Interviewer: Start with the site's most distinctive residue, a tyrosine on a strand of major sperm protein from Meloidogyne.

The target: MRGRAGVQRQRSPSPLRSGFEIVEQVRASPKRLVFNAKGGYDAFILSNDSTGVKYGFKIMSTDNDFFKFTPIIGFLSASSAVKIHVLRERGPQASGDRCEILFKRVDRNMNDPVAVFAGKPVPDCILQVELVTR

The starting minibinder: EEELDYETLLSELKQRLEENGSVEVRLKFKSNDKPFIFSIDKDNVEELVEVIIEFLKYGKLSFV

The two are predicted to dock like this:
């Protein structure tokens, strides 16, 4: 079990009607990472506040040459969190860099996150985190 | 290139950070001729060690 430290979150009960409205309860925090032009490290947390939904996630970036993410693909179990580590290489920044985190609901028994995204599914949710260079 | 574990890398980075205030890290990936170069300071060293170990599965590490 890699990197799933700090997964406890207080969950608020929600009276959801069955099949009527499924609110995707995933979050990314913070929504903006700040780096130096010399490069550096920062991180954000993906959180799943649901009690019963498991997601596959995949991270897409506007500039994969300058940004590395780990994990870049994986699972986010119910009531859990995963830290995403981000490295920026030394170099000038183009404006508007961001990453997108694609989420897809998966069966509890799914164990291959690459397979989840291999068919180019329509994501159930997409979150963005800005990658700002000062 | 030697086998690196968490404690050894953490100790090395902490020593260099105390001596220099910052550390430039170079990660060379097998599929890329150019190293990935970035600077760190002492705010994130434990987390960075975890990240470096993860990336060592795919490449090489050196310090300046």
């Amino acid at each position: 079990m890699r990197g799933r430290a700090g997964v406890q979150r207080q969950r608020s009960p929600s009276p959801l009607r069955s099949g009527f409205e499924i609110v995707e309860q995933v979050r990314a925090s913070p929504k903006r990472l700040v780096f130096n032009a010399k490069g550096g490290y920062d991180a954000f947390i993906l959180s799943n506040d649901s009690t019963g939904v498991k997601y596959g996630f995949k991270i897409m970036s506007t500039d994969n040459d300058f940004f590395k993410f780990t994990p870049i693909i994986g699972f986010l179990s119910a009531s859990s969190a995963v830290k995403i580590h981000v490295l920026r290489e030394r170099g000038p920044q183009a404006s508007g860099d961001r990453c997108e985190i694609l989420f897809k609901r998966v069966d509890r028994n799914m164990n291959d996150p690459v397979a989840v995204f291999a068919g180019k599914p329509v994501p159930d949710c997409i979150l963005q985190v800005e990658l700002v260079t000062r | 290139e030697e086998e690196l574990d968490y404690e050894t890398l953490l100790s090395e980075l902490k020593q260099r950070l105390e001596e220099n205030g910052s550390v430039e890290v170079r990660l060379k990936f097998k599929s890329n001729d150019k190293p990935f170069i970035f600077s760190i300071d002492k705010d994130n060293v434990e987390e960075l060690v975890e990240v470096i170990i993860e990336f060592l599965k795919y490449g090489k590490l050196s310090f300046v």

Designer: That is target Tyr41, in a sheet with Thr70, His85 and Leu87 and several basic residues nearby. Structures and outcomes here are all model predictions, not measurements.

Interviewer: The first mutant changes binder Ile37 to Val, Asn44 to Lys, Glu47 to Asp and Phe55 to Asn.

Designer: It ranks far better and becomes the best design so far. The start has no reliable placement, but now Val37, on the second strand, hydrogen-bonds through its backbone to target Glu89 and Arg90. On the second helix, Lys44 and Asp47 rest against target Tyr41, Asp47 forms a salt bridge with target Lys83, and Asn55 hydrogen-bonds to target Thr70. No mutation can claim the gain alone.

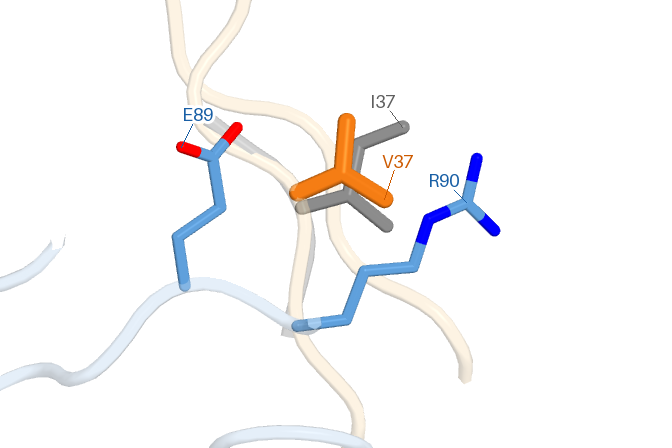
Ile37 to Val near target Glu89 and Arg90, with the old side chain gray, the new orange and the target's residues blue. In every panel, a dashed line is a polar contact in that particular model; the discussion ignores those that don't recur across predictions.

Interviewer: What about Phe36 to Ser, Phe38 to Gln, Asp47 to Met and Val51 to Tyr?

Designer: This mutant ranks far worse, with no dependable binding position. The second strand's phenylalanines and the second helix's Val51 had surrounded target Leu87. Polar replacements and a bulky tyrosine probably spoil that nonpolar fit, and Met47 cannot keep the salt bridge.

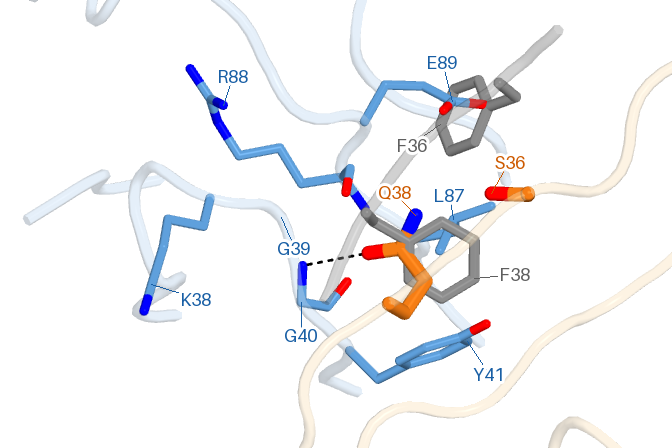
Phe38 to Gln and Phe36 to Ser near target Gly39, Gly40, Leu87 and Glu89.

Interviewer: And Arg26 to Met, Leu27 to Phe, Phe36 to Tyr and Glu54 to Arg?

Designer: They are predicted to weaken binding greatly, leaving the placement uncertain. On the first strand, Met26 removes a positive charge near target Arg90, but Phe27 enlarges a residue grazing target Leu87. Tyr36 adds a hydroxyl to a closely packed ring, and Arg54 replaces a contact with target Thr70. Crowding is one possible cause.

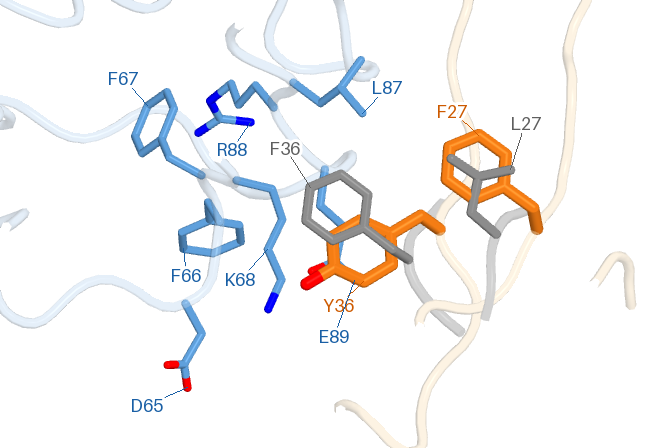
Phe36 to Tyr and Leu27 to Phe near target Phe66, Lys68 and Leu87.

Interviewer: How do Lys14 to Glu and Leu48 to Val fare?

Designer: The pair is expected to enhance affinity and is carried forward. On the second helix, Leu48 only brushed target Leu87, whereas Val48 sits against target Tyr41. Position 14, on the first helix, makes no lasting contact, though its new negative charge might suit this basic site.

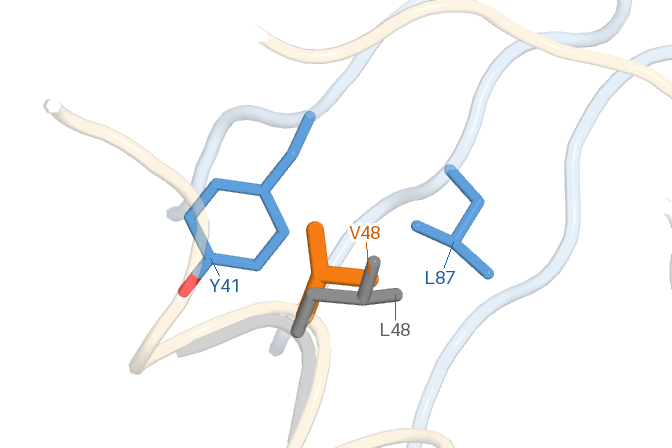
Leu48 to Val near target Tyr41 and Leu87.

Interviewer: Next come Ser39 to Glu, Ile40 to Val, Val49 to Ala and Glu54 to Leu.

Designer: Predicted binding strengthens, and this becomes the best design so far. Glu39 keeps the second strand's backbone hydrogen bond to target Lys38 and now also lies against that residue. Leu54 touches target His85 as well as Thr70. Along the same helix, Glu50 gains target His85, while Val51 and Tyr58 gain target Thr70, suggesting closer seating. Positions 40 and 49 stay off the interface.

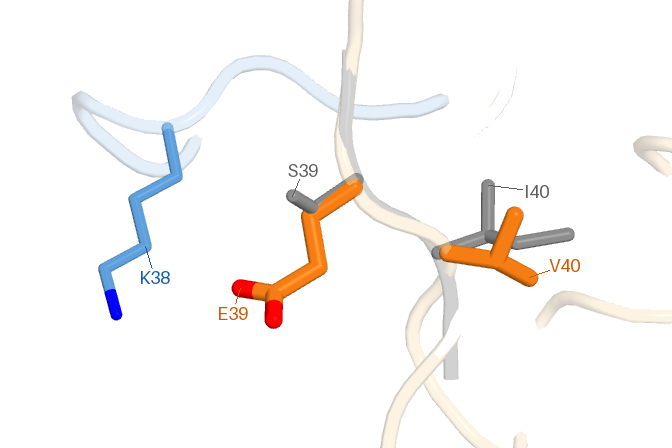
Ser39 to Glu and Ile40 to Val, with target Lys38.

Interviewer: What happens with Leu4 to Asp and Val64 to Arg?

Designer: A large reduction in affinity is expected. Neither original loop residue holds the target. Arg64 approaches the like-charged target Arg90, and binder Asn32, Leu54 and Tyr58 lose contacts. Asp4 stays clear of the target, so any harm from it would be indirect.

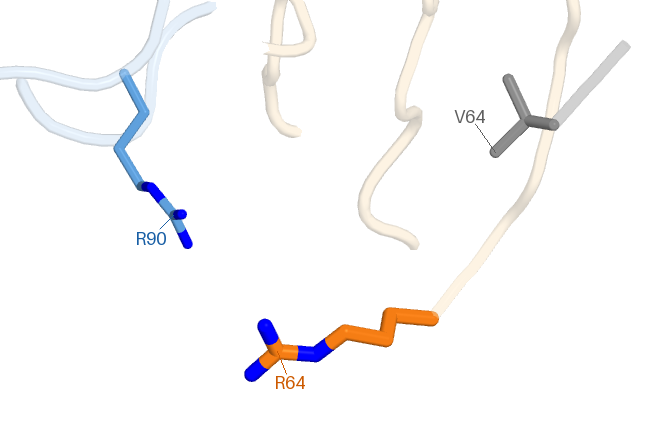
Val64 to Arg near target Arg90, with the old binder laid onto the new pose.

Interviewer: Then Asn32 to Tyr and Val48 to Asp?

Designer: The mutant ranks far worse and finds no convincing position. Asn32, in a loop, had hydrogen-bonded to target Lys68, and Val48 had met target Tyr41. Tyrosine may be too large for that loop, and a carboxylate is a poor partner for an aromatic face.

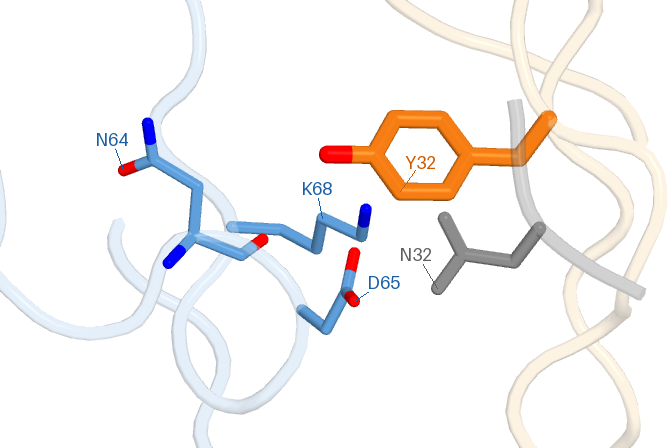
Asn32 to Tyr near target Asn64, Asp65 and Lys68, with the mutant laid onto the earlier pose.

Interviewer: Suppose Gly59 to Ala accompanies Val64 to Arg.

Designer: The ranking hardly moves, so neither is kept. Loop position 59 has no regular partner. Arg64 again nears target Arg90, and the Asn32 and Tyr58 contacts again disappear. That points to Leu4 to Asp in the earlier loss, perhaps through disturbed binder folding.

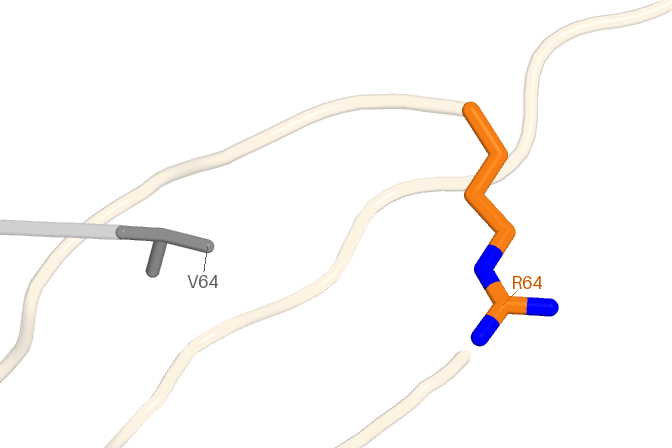
Val64 to Arg, with the old binder laid onto the new pose and no target residue close enough to draw.

Interviewer: What of Asn32 to Asp, Asp33 to Lys, Glu39 to Asp and Ile52 to Leu?

Designer: It ranks worse. Asp39 retains target Lys38 and adds a salt bridge to target Arg90, but Asp32 merely skims target Lys68, and Tyr58 leaves target Thr70. Positions 33 and 52, in the loop and second helix, make no steady contact. A new salt bridge need not mean a net gain.

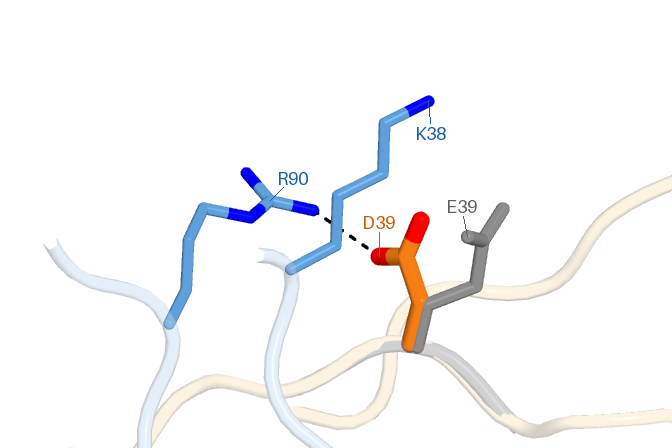
Glu39 to Asp near target Lys38 and Arg90.

Interviewer: Consider Lys34 to Arg, Phe38 to Asn, Glu39 to His and Asn55 to Met.

Designer: These are predicted to weaken binding sharply. Asn38 hydrogen-bonds to the backbone of target Gly40 and Arg88, but gives up the ring's contact with target Leu87. His39 loses the backbone bond to target Lys38, and Met55 trades the bond to target Thr70 for contact with target Leu87. Loop position 34 remains uninvolved. The new contacts apparently cannot replace the old.

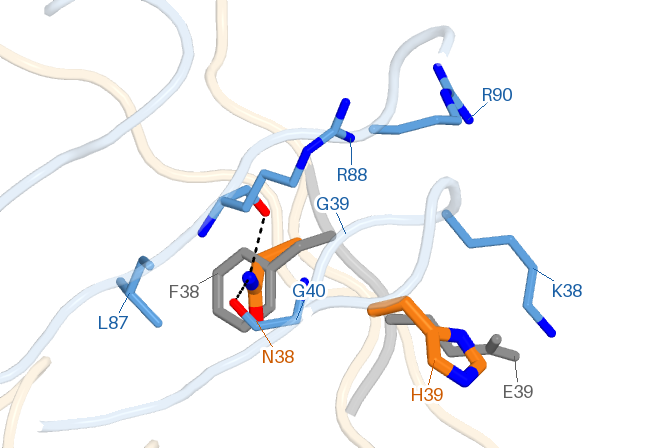
Phe38 to Asn and Glu39 to His near target Lys38, Gly40, Leu87 and Arg88.

Interviewer: And Ser31 to Lys, Phe38 to Lys, Glu39 to Trp and Val51 to Ile?

Designer: Expected affinity drops steeply, and no placement is trustworthy. Lys31 brings positive charge to a loop near target Lys68, and Lys38 replaces the ring over target Gly39, Gly40 and Leu87. Trp39 adds bulk, as does Ile51, where valine fitted among target Tyr41, Thr70, His85 and Leu87. Charge and crowding could both matter.

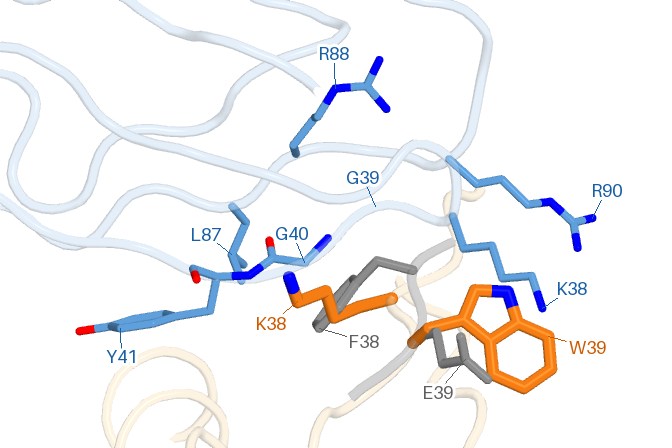
Phe38 to Lys and Glu39 to Trp near target Lys38, Gly40 and Leu87, with the mutant laid onto the earlier pose.

Interviewer: How about Val37 to Pro, Lys44 to Asn, Asp47 to Glu and Leu54 to Glu?

Designer: This ranks far worse, without a settled position. Proline lacks the amide hydrogen used in strand pairing, which probably disrupts bonding to target Glu89 and Arg90. The other mutations restore starting residues where the helix met target Tyr41, Lys83, Thr70 and His85.

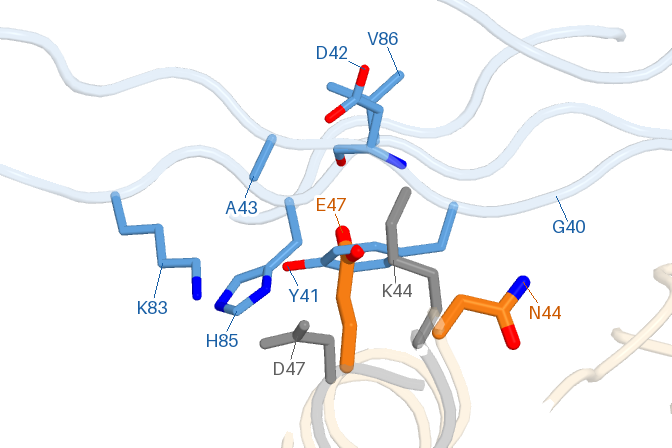
Asp47 to Glu and Lys44 to Asn near target Tyr41, Lys83 and His85, with the mutant laid onto the earlier pose.

Interviewer: Take Phe29 to Tyr, Phe36 to Leu, Phe38 to Ile and Glu50 to Gly.

Designer: Much weaker binding is predicted. Loop residue Tyr29 still meets target Lys68, but Leu36 loses target Phe66 and Arg88, Ile38 retains only target Gly39, and Gly50 releases target His85. Val37 also loses its bond to target Glu89. Aliphatic side chains seem unable to cover what the rings did, and glycine may loosen the helix.

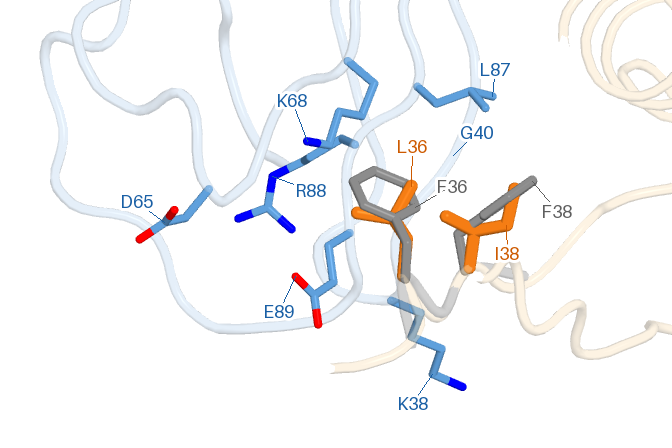
Phe36 to Leu and Phe38 to Ile near target Lys68, Leu87 and Glu89.

Interviewer: What follows from Ser11 to Glu and Ile53 to Ala?

Designer: Predicted affinity is essentially unchanged, and they are not adopted. These positions, on the first and second helices, have no sustained target contact before or after.

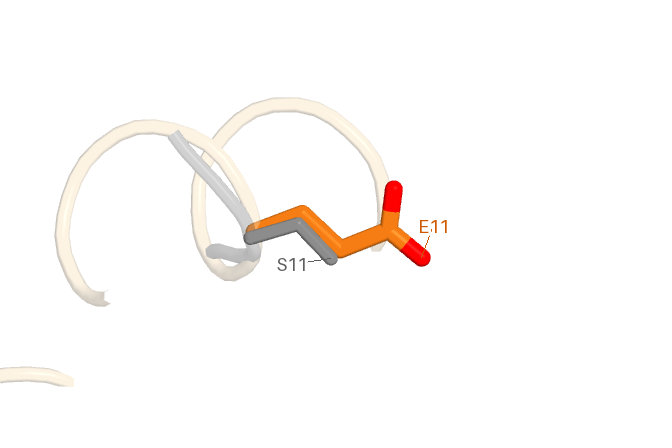
Ser11 to Glu, with no target residue close enough to draw.

Interviewer: And Phe29 to Tyr with Glu39 to Tyr?

Designer: It ranks about level, so the best design so far stands. Tyr29 keeps target Lys68, and Tyr39 keeps both backbone bonding and packing with target Lys38, although Asn32 loses its hydrogen bond. Position 39 apparently needs no negative charge.

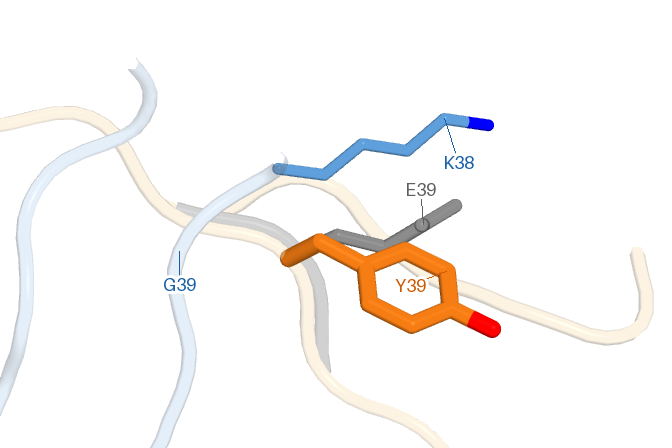
Glu39 to Tyr near target Lys38 and Gly39.

Interviewer: What about Phe38 to Ile with Glu50 to Pro?

Designer: That is expected to reduce affinity severely. Ile38 only grazes the surface the ring covered, while Pro50 loses target His85 and may distort the helix. Phe36 gains target Phe67, but Asn32, Val37 and Val51 all lose contacts.

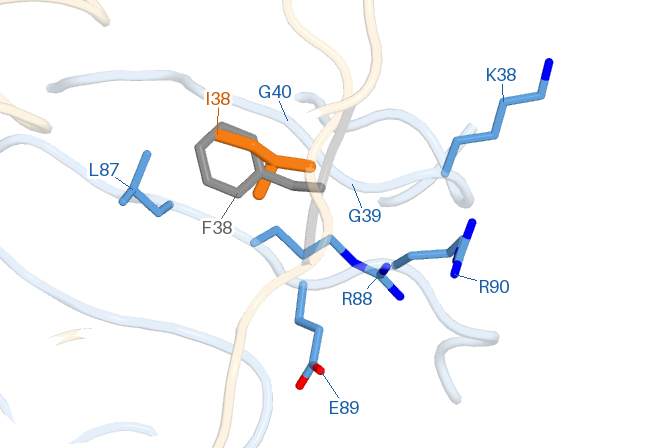
Phe38 to Ile near target Gly39, Gly40 and Leu87.

Interviewer: Now Ser31 to Gln, Phe36 to Tyr, Glu39 to Ala and Glu50 to Asp.

Designer: The ranking is far worse. Tyr36 hydrogen-bonds to the backbone of target Asp65, Phe66 and Phe67 but leaves target Leu87 and Arg88, and Val37 loses its bond to target Glu89. The hydroxyl may pull the ring out of place. The shorter Asp50 misses target His85, while Gln31 and Ala39 preserve their predecessors' contacts.

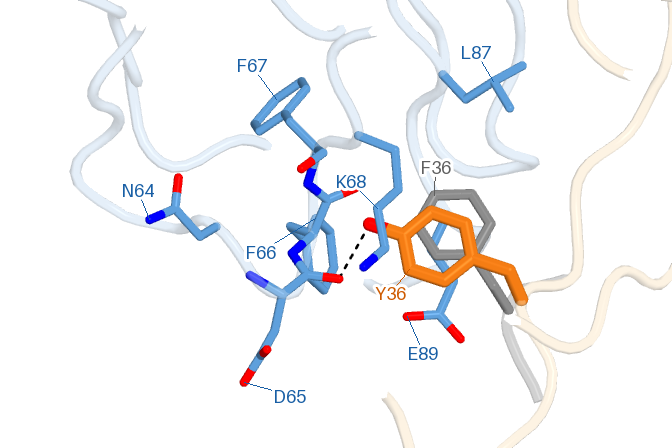
Phe36 to Tyr near target Asp65, Phe66, Phe67 and Leu87.

Interviewer: And Leu13 to Gly, Glu18 to Lys, Asn32 to Lys and Asp47 to Glu?

Designer: Binding is predicted to weaken greatly. Glu47 still touches target Tyr41 but loses the salt bridge to target Lys83. Lys32 no longer bonds to target Lys68, and binder positions 50, 51 and 54 shed contacts. Positions 13 and 18 lie off the interface, though Gly13 could destabilize the first helix.

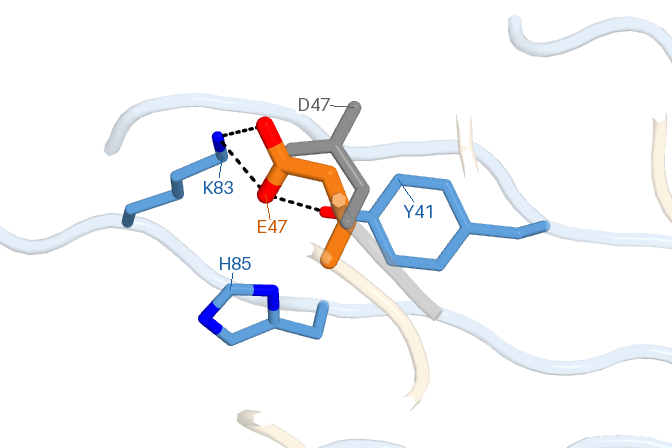
Asp47 to Glu near target Tyr41, Lys83 and His85.

Interviewer: Which design is best overall?

Designer: The fifth mutant, which also carries the mutations of the first and fourth. It ranks far better than the start and has a confidently predicted interface.

Its sequence: EEELDYETLLSELEQRLEENGSVEVRLKFKSNDKPFVFEVDKDKVEDVAEVIILNLKYGKLSFV

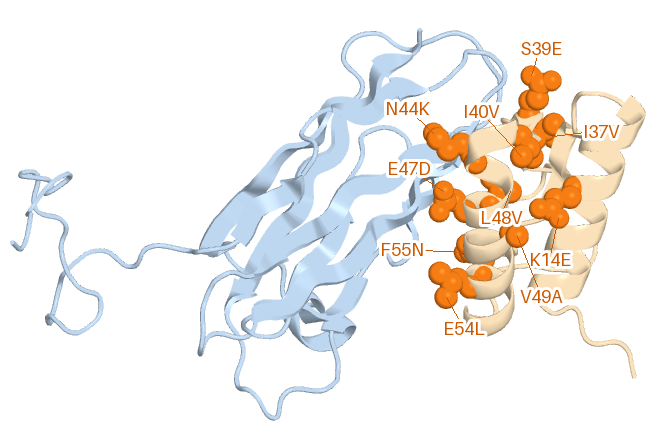
The final complex, with the target pale blue, the binder pale orange and side chains differing from the start as orange spheres.

Interviewer: So what does this target want from a binder?

Designer: The predictions favor a strand and a helix meeting around target Leu87. On the strand, they favor phenylalanines at 36 and 38, with backbone hydrogen bonds from 37 and 39 to target Glu89, Arg90 and Lys38. On the helix, Lys44, Asp47 and Val48 gather at target Tyr41, with Asp47 also pairing with target Lys83. Compact Val51 sits centrally, Glu50 and nonpolar Leu54 cover target His85, and Asn55 bonds to target Thr70. Elsewhere, an aromatic at 29 and Asn32 meet target Lys68, and Glu24 pairs with target Arg90.

They disfavor replacing either strand phenylalanine, enlarging 51, putting charge at 48 or position 4, and placing proline or glycine within the strand or helices. Those warnings are inferences, because every mutant combines mutations.